User: One glutamate on a strand of this TRASH domain-containing protein is touched by both chains of the starting antibody Fv. Where does the rest of the binder sit?
Target: MVENGMTVNVKFKEPRVIGECAGCGGEIVEGETIVEFPDGLMIHYDRYCAMAFCLESGERKTVWK
Starting binder: VH: QVQLQESGPGLVKPSETLSLTCSVSGGSVRDHDWTWIRQPPGKGLEWVGYISRSGRAYYNPSLKSRITISVAPSKNHFSLELTSMTAADTAVYYCARGEGPGSPPLAYWGQGTLVTVSS VL: DIVMTQSPVSLPVTPGEPASISCNSSQSLLRGKRSYNLDWYLQKPGQSPKLMIYLVFIRSFGVPDRFSGSGSGTDFTLKISRVEAEDVGVYYCMQNLKNSYTFGPGTRVDIK

Expert: That glutamate is target E27. The heavy chain (HC) meets it with CDR-H2, while CDR-H3 and the light chain (LC) cover a helical stretch from target Y48 to E56. Numbering is sequential along each chain. All structures and binding effects here are computed, and none has been tested experimentally.

User: Take HC R53F, LC S35T and LC Y54F together. HC R53 has no steady contact, LC S35 touches target L55 and hydrogen-bonds to E56, and LC Y54 rests on target Y48. Beneficial, detrimental or neutral?

Expert: Detrimental, by prediction. HC F53 only grazes target E32, LC T35 keeps the serine's contacts, and LC F54 adds target M51. LC L55 loses touch with target L55, but no single swap can be blamed.

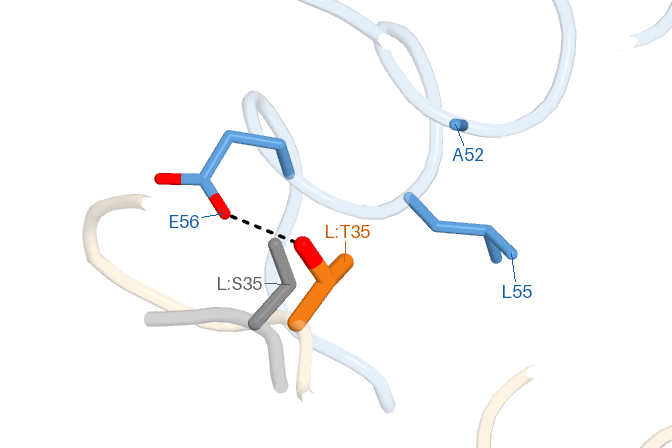
LC S35T beside target A52, L55 and E56, with the old side chain gray, the new one orange and target residues blue. The close-ups each come from a single predicted structure, whose polar contacts are dashed; the discussion ignores those that don't recur across predictions.

User: LC N99, in CDR-L3, hydrogen-bonds to the backbone of target E27. Does the N99Y mutant bind more or less tightly?

Expert: More tightly in the model, making it the best design so far. The tyrosine has no steady target contact, but the pose shifts. HC R53 now bonds to target H44, and HC E99 replaces HC P104 against target Y48. The benefit is probably indirect.

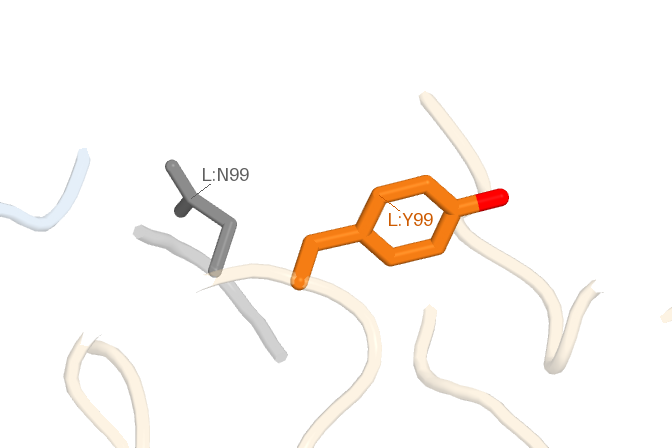
LC N99Y, with the old binder laid onto the new pose and no target residue close enough to draw.

User: LC R31, in CDR-L1, bonds to the backbone of target G23 and A52. What happens with R31T?

Expert: Predicted binding deteriorates. Threonine makes no steady contact, the pose moves, and LC K33 and R34 lose bonds to target E56. Arginine's reach toward backbone carbonyls probably helps anchor this loop.

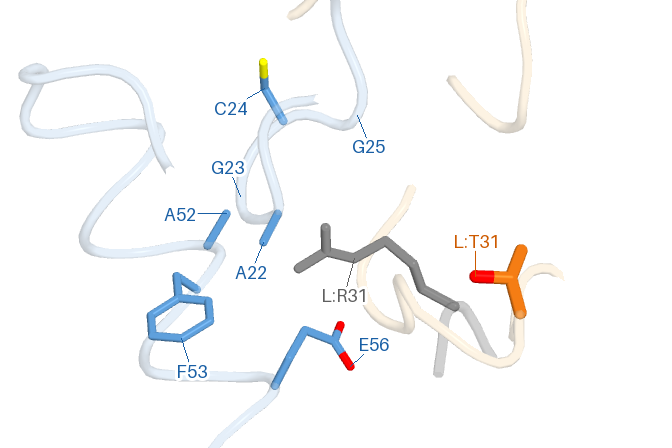
LC R31T near target A22, G23, C24, G25, A52 and E56.

User: HC R53, in CDR-H2, now salt-bridges target E32 and bonds to H44 and the E27 backbone. Is R53K at least as good as the best design so far?

Expert: Yes, it is predicted to match it, though it is not adopted. Lysine keeps all these interactions, which suggests that either long, positive side chain serves here.

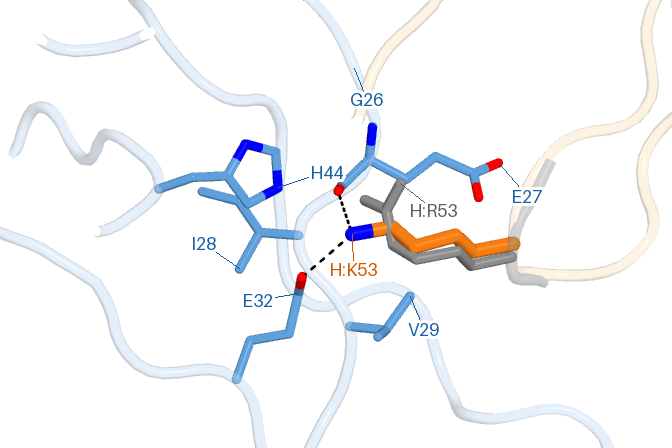
HC R53K among target E27, V29, E32 and H44.

User: LC R34 bonds to the backbone of target E56 and S57 and lies against G58 and E59. Is the R34Q mutant a stronger binder?

Expert: No, it is expected to bind about as well, so arginine stays. Glutamine bonds to the backbone of target L55, E56 and G58, and the main-chain bond to E56 survives. Hydrogen bonding seems to matter more here than charge.

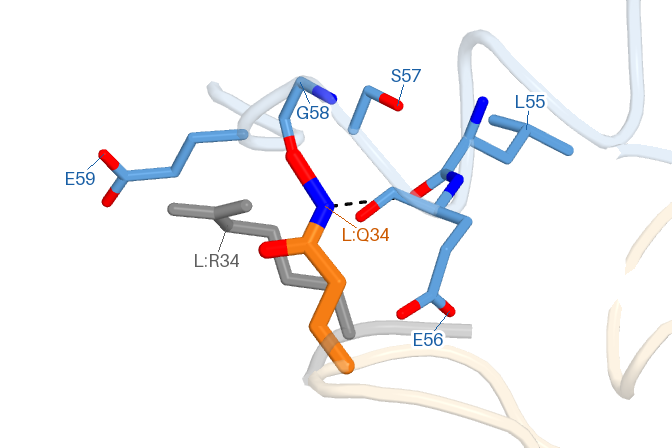
LC R34Q beside target L55 through E59.

User: HC P105, in CDR-H3, sits against target Y48. Which label fits P105F?

Expert: The predicted effect is detrimental. Phenylalanine still touches target Y48, and HC E99 gains a salt bridge to target R47. However, HC R53 loses target H44 and LC R31 loses target A52, so the bulky ring may nudge both chains out of place.

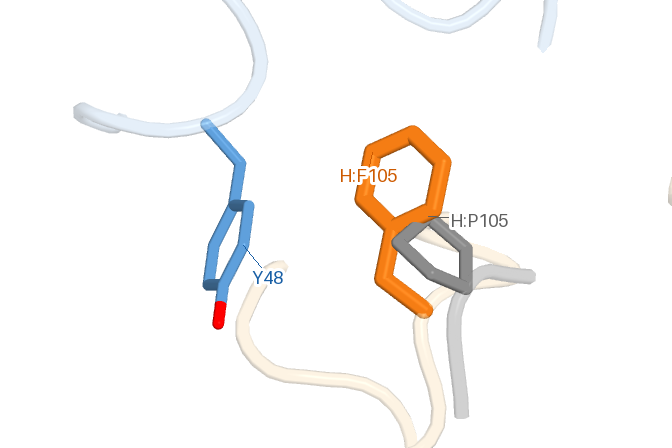
HC P105F against target Y48.

User: Consider HC S52Y, LC R31A and LC L55K. HC S52 bonds to target E27, LC R31 to the target's G23 and A52 backbone, and LC L55 nestles against target Y48, A52 and L55. Tighter or looser?

Expert: Far looser by prediction, with no reliable pose from which to read contacts. Added bulk, a lost anchor and a charge on a hydrophobic patch are all plausible causes.

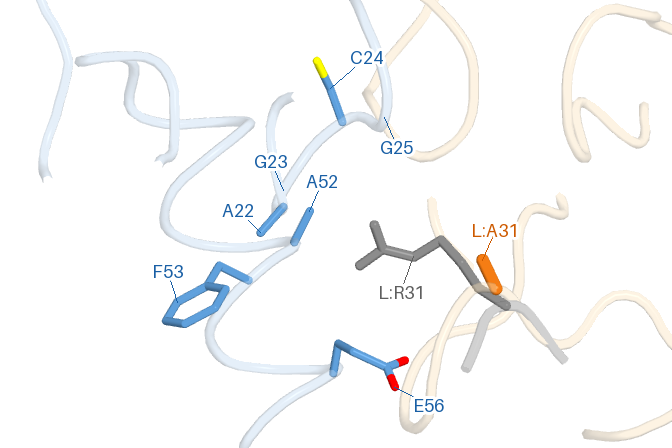
LC R31A laid onto the earlier design's pose, near target G23, A52 and E56.

User: What happens with HC S52Y alone, replacing the serine that bonds to target E27?

Expert: Modelled binding deteriorates sharply, and again no trustworthy pose emerges. Tyrosine probably cannot fit where the small hydroxyl meets the glutamate. This swap is damaging enough that the triple mutant says little about its other swaps.

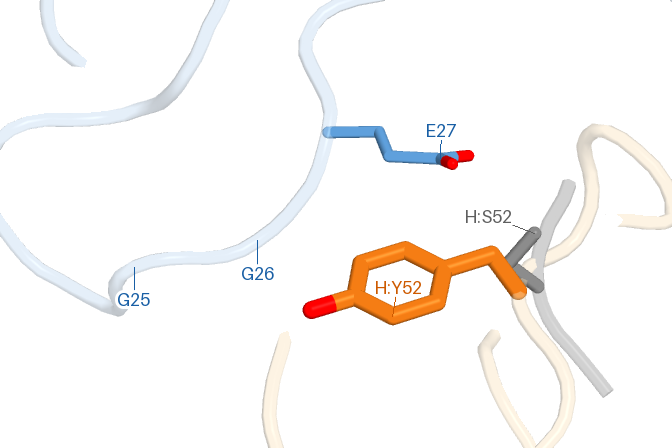
HC S52Y near target G25, G26 and E27.

User: Now combine HC R53K, P101T and P105A. R53 engages target E27, E32 and H44, P101 lies on target H44 and D46, and P105 on target Y48. Does this at least equal the best design so far?

Expert: Yes, it is predicted to surpass it, and all three swaps carry forward. In a shifted pose, HC K53 keeps the salt bridge to target E32, and HC T101 hydrogen-bonds to that same glutamate. HC A105, S103 and P104 gather on target Y48, while HC E99 pairs with target R47. R53K alone was neutral, so the CDR-H3 swaps probably contribute, but neither is isolated.

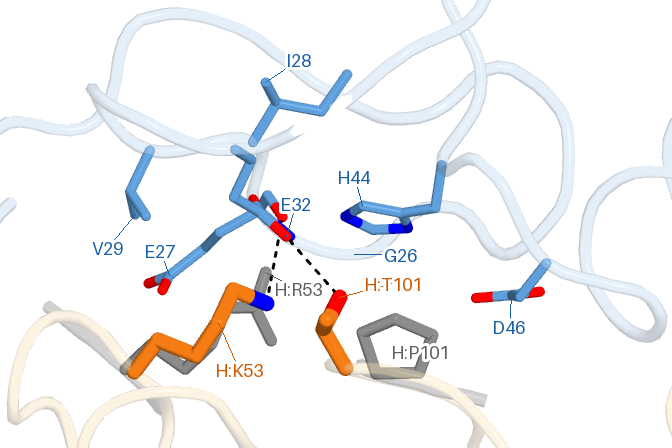
HC R53K and P101T near target E27, V29, E32, H44 and D46.

User: Take HC S52K, LC R31N and LC S35Y. The old residues bond to target E27, the G23 backbone and E56, respectively. Is this mutant stronger?

Expert: No, it is predicted to be far weaker. HC K52 touches target E27 without bonding, and HC K53 and S54 each lose a bond there. LC N31 merely brushes target E56, while LC Y35 takes over the target G23 bond but gives up those to E56. The blame cannot be divided, though the result fits a need for a small residue at HC 52.

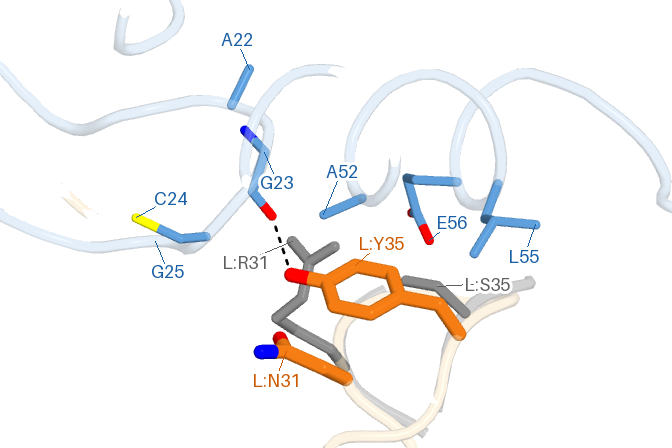
LC S35Y and R31N near target G23, A52, L55 and E56.

User: HC E99 salt-bridges target R47, HC T101 bonds to target E32, and LC F57 lies against target R60. How would you label HC E99L, HC T101P and LC F57L together?

Expert: Detrimental in the model. HC L99 moves onto target Y48, HC P101 returns to target H44 and D46, and LC L57 still touches target R60. Losing the salt bridge and the hydrogen bond is a likely cost, although the swaps are not separated.

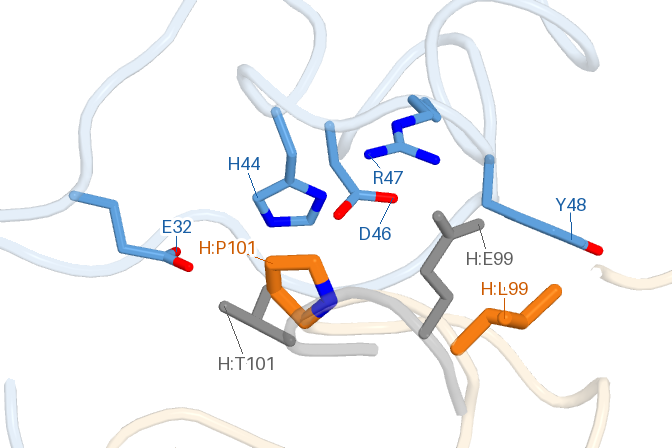
HC T101P and E99L near target E32, H44, D46, R47 and Y48.

User: LC S35 touches target L55 and bonds to E56 through both side chain and main chain. Does S35G bind more or less tightly?

Expert: About equally, by prediction, and serine is retained. Glycine keeps only the main-chain bond to target E56, so the hydroxyl appears dispensable.

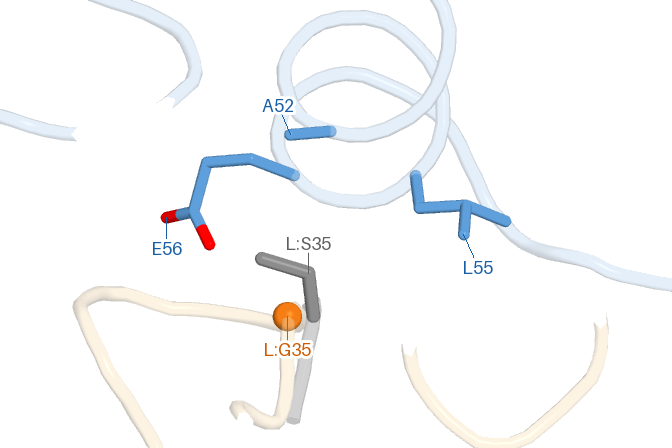
LC S35G beside target A52, L55 and E56.

User: HC G102, in CDR-H3, just grazes target C24. What does G102S do to binding?

Expert: Predicted binding improves, giving a new best design so far. Serine lightly brushes target C24, G26, E27 and H44, and HC R30 gains contact with target F12. Such faint contacts do not clearly explain the gain, though serine may steady the loop.

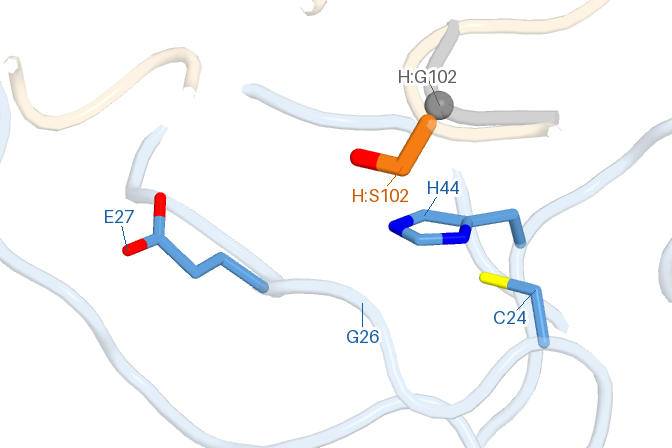
HC G102S near target C24, G26, E27 and H44.

User: HC S102 has those light contacts, LC R31 bonds to the target G23 backbone, and LC F57 touches target L55 and R60. Does a mutant with HC S102P, LC R31E and LC F57Y match the best design so far?

Expert: No, it is predicted to fall far short, and its placement is too uncertain to describe. Glutamate at LC 31 cannot donate the backbone bond and might be repelled by target E56, but the other swaps could also be responsible.

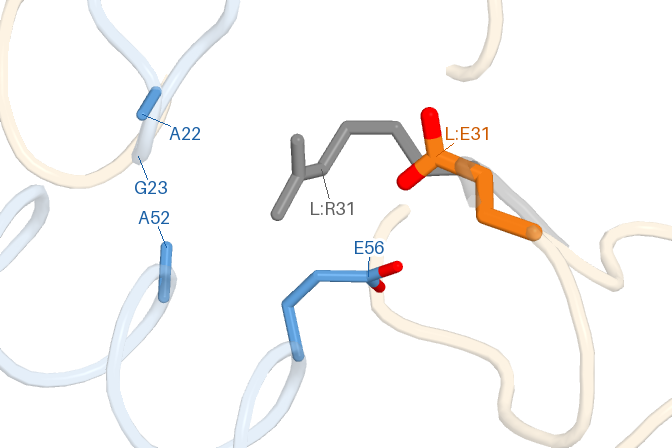
LC R31E laid onto the earlier design's pose, near target A22, G23, A52 and E56.

User: HC S54 bonds to target E27 through its hydroxyl and its main chain. Is the S54R mutant stronger?

Expert: No, it is computed to bind about as well and is not kept. Arginine salt-bridges target E14 and E27 and lies along P15, V17 and V29. The serine's bonds disappear, as does the one from HC S52, so gains and losses may cancel.

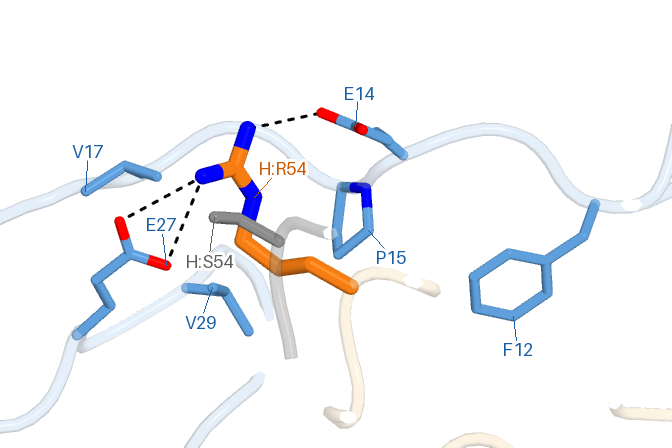
HC S54R among target F12, E14, P15, V17, E27 and V29.

User: Which design is best overall?

Expert: The one carrying LC N99Y with HC R53K, P101T, G102S and P105A. Its predicted binding is far better than the start's, with moderate confidence in the modelled interface.
Final binder: VH: QVQLQESGPGLVKPSETLSLTCSVSGGSVRDHDWTWIRQPPGKGLEWVGYISKSGRAYYNPSLKSRITISVAPSKNHFSLELTSMTAADTAVYYCARGEGTSSPALAYWGQGTLVTVSS VL: DIVMTQSPVSLPVTPGEPASISCNSSQSLLRGKRSYNLDWYLQKPGQSPKLMIYLVFIRSFGVPDRFSGSGSGTDFTLKISRVEAEDVGVYYCMQNLKYSYTFGPGTRVDIK

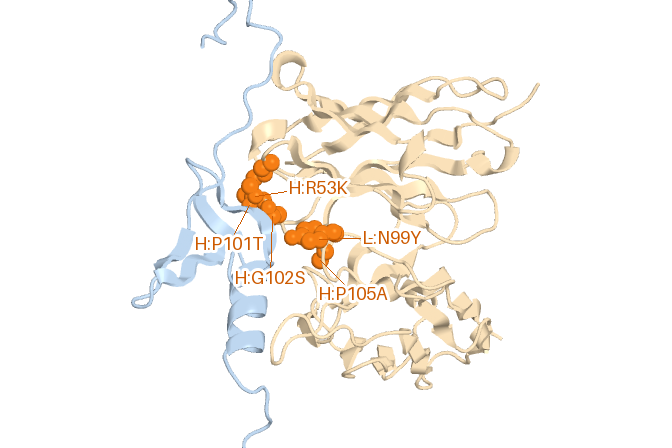
The whole final complex, with the target pale blue, the binder pale orange and side chains that differ from the start as orange spheres.

User: What does this target want from a binder?

Expert: The predictions favor hydrogen-bond donors around its glutamates. Target E27 suits a small serine at HC 52, with serine or arginine at HC 54. Target E32 pairs with lysine or arginine at HC 53 and, in the best design, threonine at HC 101. Target E56 is held largely by the main chain of LC 33 to 35, where some side-chain changes are tolerated, while arginine at LC 31 reaches the target G23 backbone.

On the helix, the favored design sets compact HC 103 to 105 against target Y48, glutamate at HC 99 opposite target R47, and hydrophobic LC L55, F57 and I58 along the face around target M51 and L55. Tyrosine at LC 99 and serine at HC 102 also help in the models, perhaps indirectly. The predictions argue against bulky rings at HC 52 or 105, and against replacing LC R31.